# Shaping a nanobody against a pentapeptide repeat protein

Our target was a pentapeptide repeat-containing protein from the Nostocaceae, a family of cyanobacteria. The site lay across a series of its loops, where charged and aromatic side chains sat beside glycines.

Here is the target sequence, possibly one domain of the protein: MEAANLDNTNLSGANLRGAYMEGTELNDAILNGANLSGARGGQANFINASFVNTNLSGAEMYQCGFNGANFSHAILRDAFVNHSSFDGANFTNADLRSVEGFYNIRKAIFCNTIMPDGSIWYDSIGY

And here is the starting binder, a nanobody of 122 residues: QVQLQESGGGLVQPGGSLRLSCSASGSVSTFFAIGWYRQALGKQRELVANIFGSGSTDYIDSVKGRFTISRDNAKNMVYLQMNSLKPEDTAVYFCNARQPDPYRGWGLLDYWGQGTQVTVSS

Here is the predicted structure of the unmutated complex.
């Protein structure tokens, strides 16, 4: 039942594959190069977190806060992100193929981004 | 309410093969993910393999090249073909399904089978 507070934590390169991390607070955390594939992180918060080169394939990240997060070069293929917010997030060079529930993207940055339907957005801002 | 039933476990010599089956009472094509977890004695349950609605598959590194997950949508079956089995593969194997919650659009429902024992003699 305990939601951990890991705000401002450096988890670069961490192996979090399939981790149970529901409700975890990770605002301003650095997860660069980490492996969160298949992680179960619903209702977690990642405001302004860094996911540069992070593997989030098949991650379950529903009802999460990702506002201002940096997903540069991240892989989110097949992730479940229903009701999560990505306001102002950076998806430069990210792979979003088959992401489910990718809707709350106001002011998000898309540059060379593979979108959920497989199309590539070269220089766009979400609305 | 989805029900999952595993079969195909057993005792096998190192290097042998087993095929696990999981029958689902609902359509497997509607799940976000369906796959296999395993739990060895005294260890935490770990993800082994998933197949996603897209048809993409994912495996933990220790089983890549030896295990293959597949599905048969017409039969509502998911299979785990396990080749080149090693003693460290000994565990109870659980079928698991993750389904978008039809009443709350933000969550996933979690269904588990009862498990099937796989034992690879040492």
């Amino acid at each position: 039942m305990e939601a951990a507070n890991l705000d401002n934590t450096n988890l670069s390169g961490a192996n979090l594959r399939g981790a149970y991390m529901e409700g975890t607070e990770l605002n301003d955390a650095i997860l660069n190069g980490a492996n969160l594939s298949g992680a179960r992180g619903g209702q977690a918060n990642f405001i302004n977190a860094s996911f540069v080169n992070t593997n989030l394939s098949g991650a379950e990240m529903y009802q999460c806060g990702f506002n201002g997060a940096n997903f540069s070069h991240a892989i989110l293929r097949d992730a479940f992100v229903n009701h999560s917010s990505f306001d102002g997030a950076n998806f430069t060079n990210a792979d979003l193929r088959s992401v489910e529930g990718f809707y709350n993207i106001r002011k998000a940055i898309f540059c060379n981004t593979i979108m959920p339907d497989g199309s590539i957005w070269y220089d766009s801002i979400g609305y | 309410q989805v029900q999952l039933q595993e079969s195909g476990g057993g005792l096998v010599q190192p290097g042998g093969s087993l095929r696990l089956s999981c029958s689902a009472s609902g359509s497997v094509s509607t799940f976000f993910a369906i796959g296999w977890y395993r739990q060895a004695l005294g260890k935490q349950r770990e993800l082994v393999a998933n197949i996603f609605g897209s048809g993409s598959t994912d495996y933990i590194d220790s089983v890549k090249g030896r295990f293959t997950i597949s599905r048969d949508n017409a039969k509502n079956m998911v299979y785990l073909q396990m080749n080149s089995l090693k003693p460290e593969d000994t565990a109870v194997y659980f079928c698991n399904a993750r389904q978008p919650d039809p009443y709350r659009g933000w969550g996933l429902l979690d269904y588990w089978g009862q498990g099937t024992q796989v034992t690879v003699s040492s």

We'll number residues sequentially along each chain, without an antibody numbering scheme. Every structure and every effect on binding was computed, and none was measured.

In the starting model, the binder's CDR2 loop met target R17, G58 and D78, while CDR1 lay against target E60, D78, A79 and F80. CDR3 reached from target R40 across to H83. Each mutant was made from the best design so far and compared with it.

## S to Y at position 54

With S swapped to Y at position 54, in CDR2, predicted binding was greatly reduced. Binder S54 had made a hydrogen bond to target D78, and with tyrosine there, the nanobody could not be placed reliably. Tyrosine has a hydroxyl too, but carries it beyond a ring, probably too far out for the same bond. The starting design stayed.

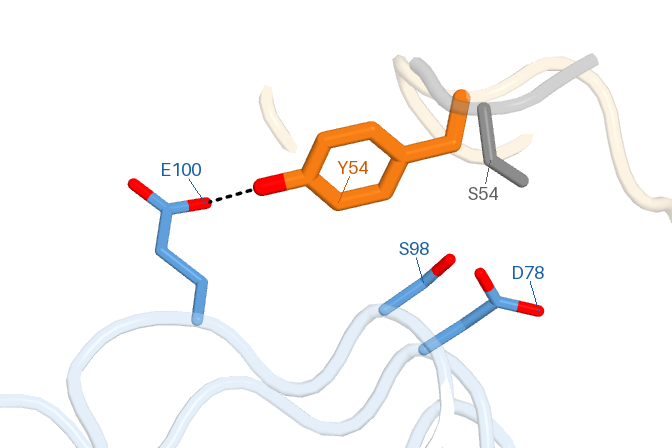
S to Y at position 54, with the old side chain in gray, the new one in orange, and target D78, S98 and E100 in blue. These views use one predicted model apiece and draw its polar contacts as dashes; the text goes by what most predictions agree on, which may be fewer bonds.

## S to V at position 54

Swapping S to V at position 54 strongly disfavored binding in the prediction. Valine is much smaller than tyrosine, yet this mutant's placement was also uncertain. Its side chain cannot donate a hydrogen bond, so target D78 presumably lost a partner. Serine was kept.

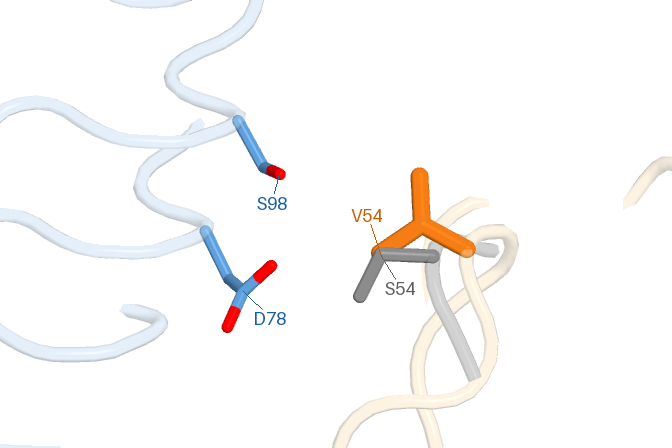
S to V at position 54, beside target D78 and S98.

## D to E at position 58

If the swap of D to E at position 58 had gone ahead, the starting design would have remained by far the better predicted binder. In CDR2, binder D58 had formed a salt bridge with target R17. Glutamate kept the charge, but no convincing complex emerged. Its extra methylene may have spoiled the geometry, and aspartate stayed.

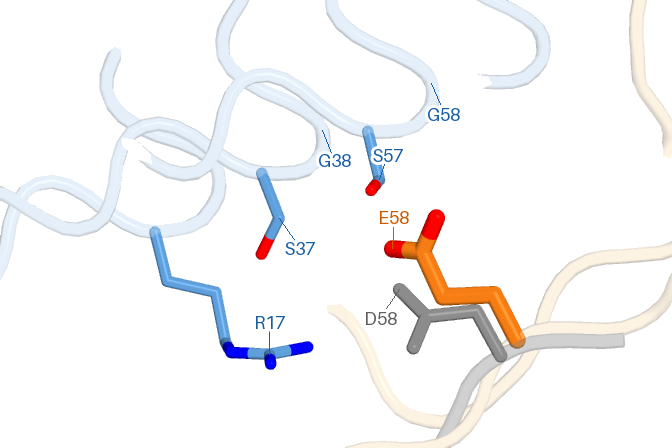
D to E at position 58, with target R17, S37, G38, S57 and G58.

## S to H at position 54

On this prediction, S to H at position 54 would make binding much weaker. Histidine can form hydrogen bonds, but the model offered no dependable arrangement in which it replaced serine's bond to target D78. Taken with tyrosine and valine, this suggested that the position needed something both small and polar. The swap was dropped.

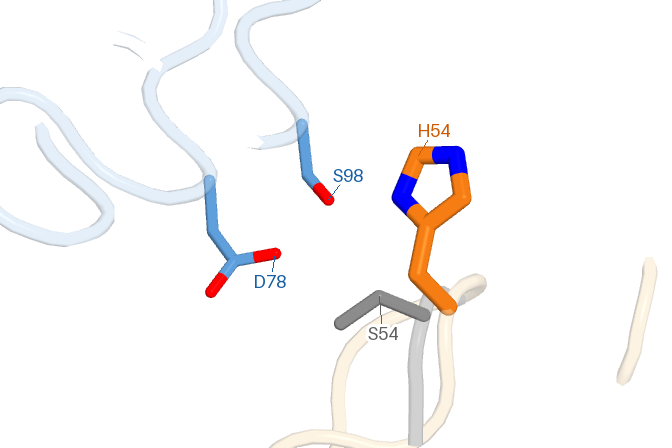
S to H at position 54, near target D78 and S98.

## L to G at position 108

In the mutant with L to G at position 108, the modelled interaction was greatly weakened. This CDR3 leucine had rested against target E60 and F80, and without it the binding mode became unclear. Glycine removes the nonpolar side chain and loosens the backbone, and either could have mattered. We still had the starting design.

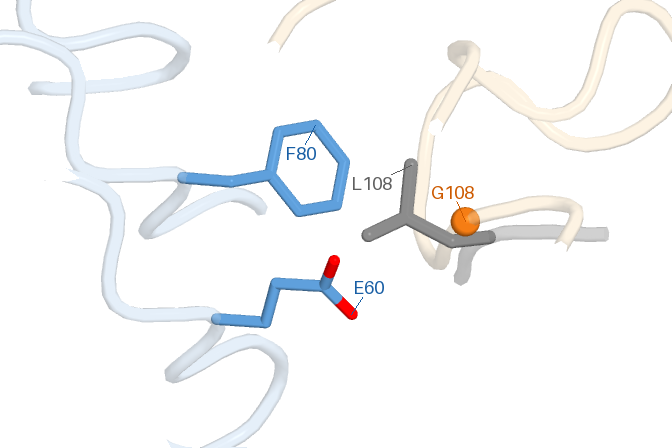
L to G at position 108, opposite target E60 and F80.

## F to Y at position 52

With F to Y at position 52 applied, predicted binding was enhanced. Both rings, sitting in CDR2, lay against target G58 and D78, so the contacts did not explain the gain. Perhaps the added hydroxyl suited the polar surroundings while the ring kept its seat. This mutant became the best design so far.

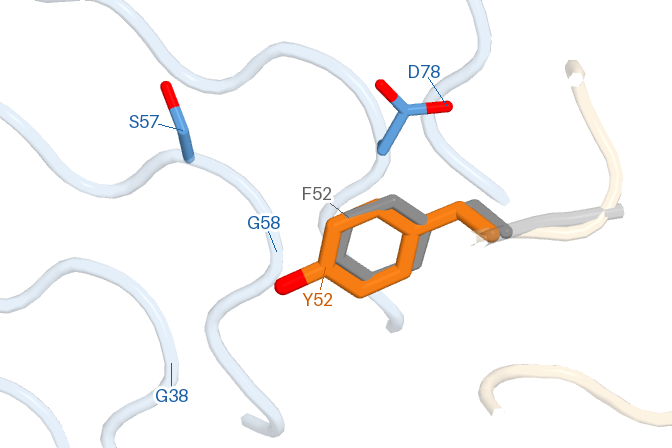
F to Y at position 52, with target G38, S57, G58 and D78.

## F to V at position 32 and R to W at position 98

Together, F to V at position 32 in CDR1 and R to W at position 98 in CDR3 strongly disfavored computed binding. Binder F32 had covered target G58, E60, D78, A79 and F80. Binder R98 had formed a salt bridge with target E60 while lying against the like-charged target R40.

The double mutant had no trustworthy placement. Lost packing, the lost salt bridge or tryptophan's bulk could each have been responsible, and we can't separate them. Neither swap was kept.

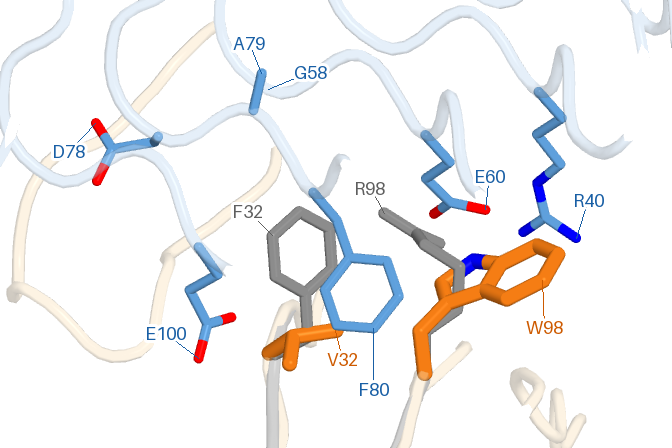
F to V at position 32 and R to W at position 98, laid onto the earlier design's pose, with target R40, E60, D78 and F80.

## Y to L at position 52

Had Y to L at position 52 gone ahead, the best design so far would have been much the better predicted binder. Binder Y52 had leaned on target G58 and D78, whereas leucine left the docking in doubt. Glycine exposes the backbone, and a flat ring probably fitted over it better than a branched side chain. Tyrosine stayed.

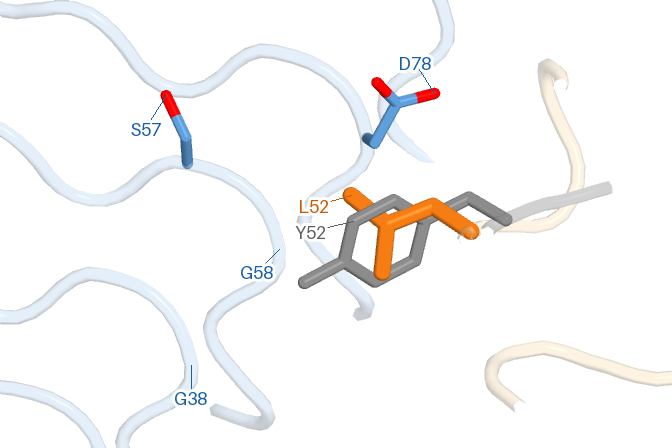
Y to L at position 52, beside target G38, S57, G58 and D78.

## G to R at position 53

According to the prediction, G to R at position 53 would make binding stronger. This CDR2 glycine had made no lasting contact with the target, but arginine formed a salt bridge with target E100. Its length and positive charge apparently brought another acidic residue into the interface. R53 was carried forward alongside Y52.

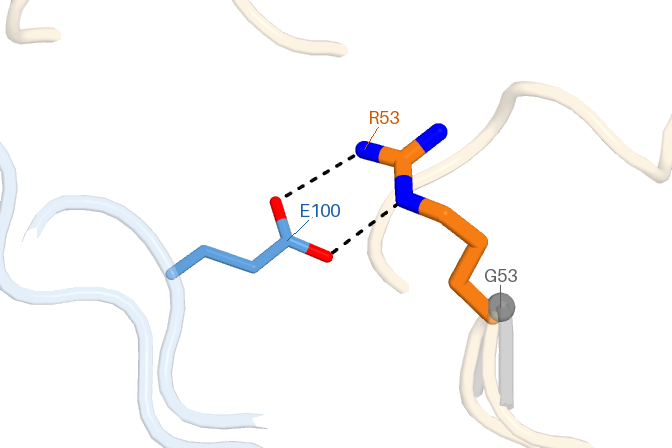
G to R at position 53, with target E100.

## R to W at position 53

In the mutant with R to W at position 53, the predicted interaction was sharply weakened. Tryptophan still touched target E100, but the salt bridge was gone. So reaching that glutamate seemed to be insufficient, and the benefit probably came from pairing with its charge. Arginine was retained.

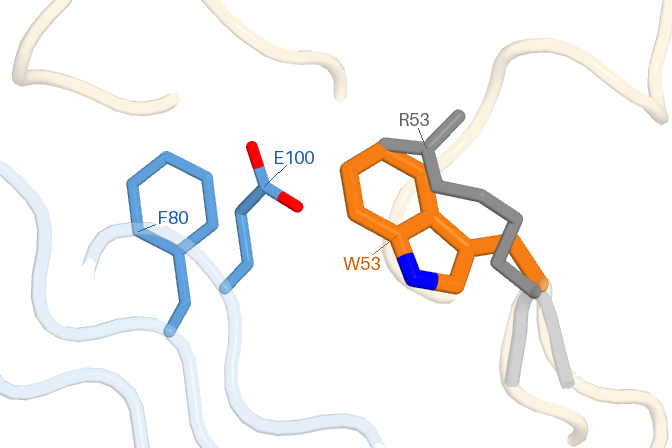
R to W at position 53, near target F80 and E100.

## F to E at position 32

With F swapped to E at position 32, expected binding fell steeply. The binder's phenylalanine had sat on a patch that included target E60, D78 and now E100, and the mutant found no well-defined position. A negative charge there was probably repelled by those acids, besides giving up the ring's packing. The swap was discarded.

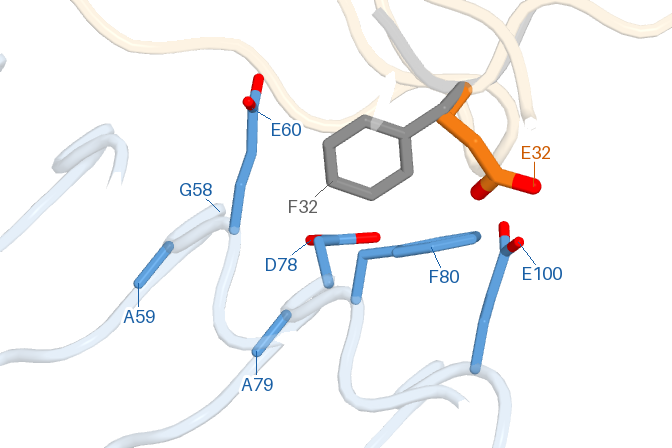
F to E at position 32, laid onto the earlier design's pose, among target E60, D78, F80 and E100.

## F to R at position 32 and W to Y at position 106

Combining F to R at position 32 with W to Y at position 106 favored predicted binding. Binder R32 formed a salt bridge with target E60, hydrogen-bonded to the backbone of target G58 and D78, and still lay against target F80. In CDR3, binder Y106 kept tryptophan's contacts with target Q63 and H83 but lost those with Q43 and Y62. Elsewhere, binder I60 came against target R17, while the backbone hydrogen bond between binder Y59 and that arginine disappeared.

A positive charge plausibly suited the acidic patch where glutamate had fared badly, but neither swap was tested alone, so the credit belonged to the pair. Both joined the best design so far.

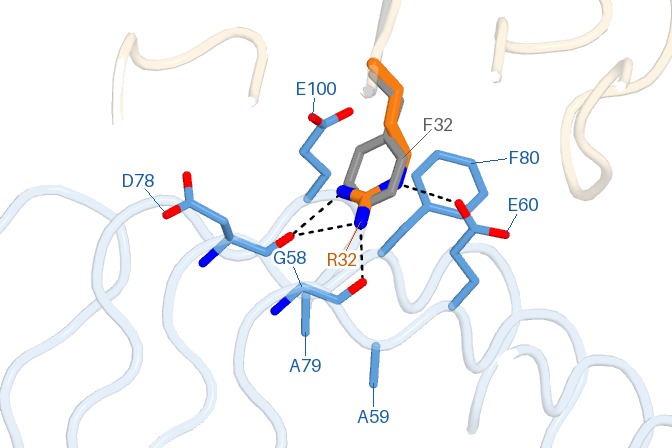
F to R at position 32, with target G58, E60, D78 and F80.

## T to M at position 57

If T to M at position 57 had gone ahead, the best design so far would have been roughly matched in predicted binding. Neither side chain at this CDR2 position held a consistent contact with the target, which probably explained the tolerance. Threonine stayed.

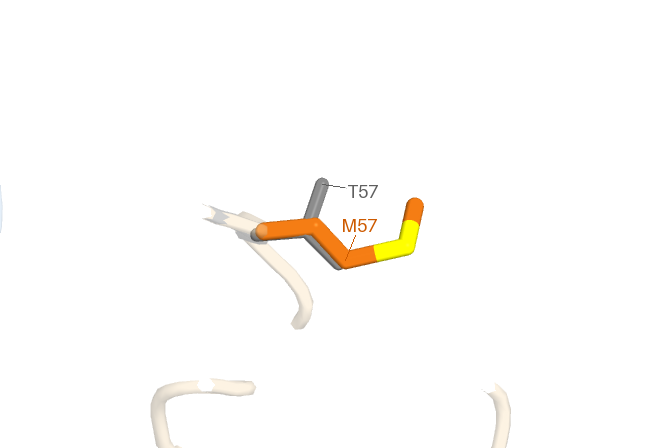
T to M at position 57, with no target residue close enough to be drawn.

## P to V at position 100

On this prediction, P to V at position 100 would make binding hardly any different. The binder's CDR3 proline had only grazed target F80, and valine met that ring more fully. The added contact brought no evident gain, and proline was kept.

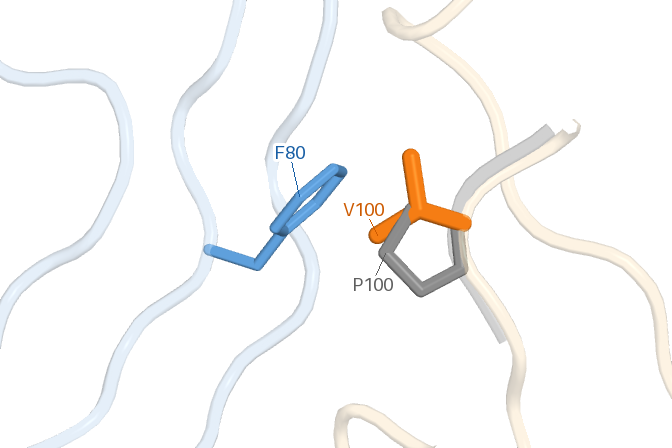
P to V at binder position 100, beside target F80.

## Y to R at position 52 and G to K at position 105

In the mutant with Y to R at position 52 and G to K at position 105, the computed interaction was greatly weakened. Binder Y52 had covered target G58 and D78, while G105 in CDR3 had made backbone hydrogen bonds to target N82 and H83. No reliable complex was predicted afterward. Losing the ring may have hurt, as it seemed to with leucine, and lysine may have disturbed a loop shape that relied on glycine. The effects could not be separated, and both swaps were dropped.

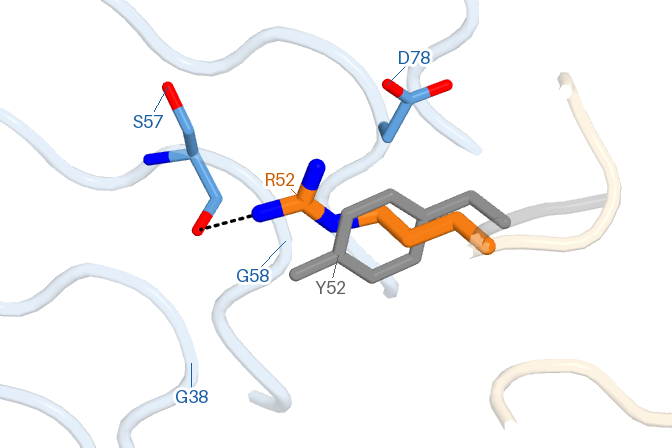
Y to R at position 52, with target G38, S57, G58 and D78.

## The resulting design and what this target wants

The best design overall was this one: QVQLQESGGGLVQPGGSLRLSCSASGSVSTFRAIGWYRQALGKQRELVANIYRSGSTDYIDSVKGRFTISRDNAKNMVYLQMNSLKPEDTAVYFCNARQPDPYRGYGLLDYWGQGTQVTVSS

It carried F to R at position 32, F to Y at position 52, G to R at position 53 and W to Y at position 106. Its predicted binding was far better than the start's, and its interface was modelled with confidence.

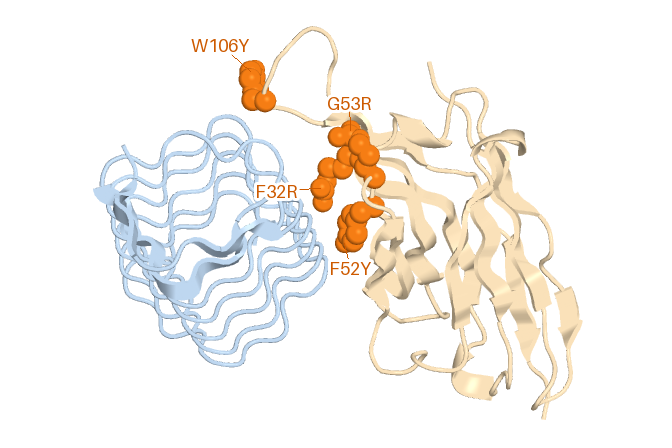
The whole final complex, with the target in pale blue, the binder in pale orange and the side chains that differ from the start as orange spheres.

So what should we take away? The predictions favored arginines facing the target's acids: binder R53 toward target E100, and binder R32, tested only together with Y106, toward target E60. They favored a ring at binder position 52, preferably tyrosine, over target G58. They also favored keeping the binder's small, polar S54 at target D78, its short, acidic D58 at target R17, and its nonpolar L108 against target F80.

Around these, the modelled interface retained binder Y37, N96 and D110 at target R40, binder R98 at target E60, and the backbone of binder G105 at target N82 and H83.

The predictions argued against bulky or nonpolar side chains at binder position 54, a longer acid at 58, a negative charge at 32, tryptophan at 53, and giving up the ring at 52 or the side chain at 108. Overall, they favored complementary charges on side chains of suitable length, with the close packing preserved.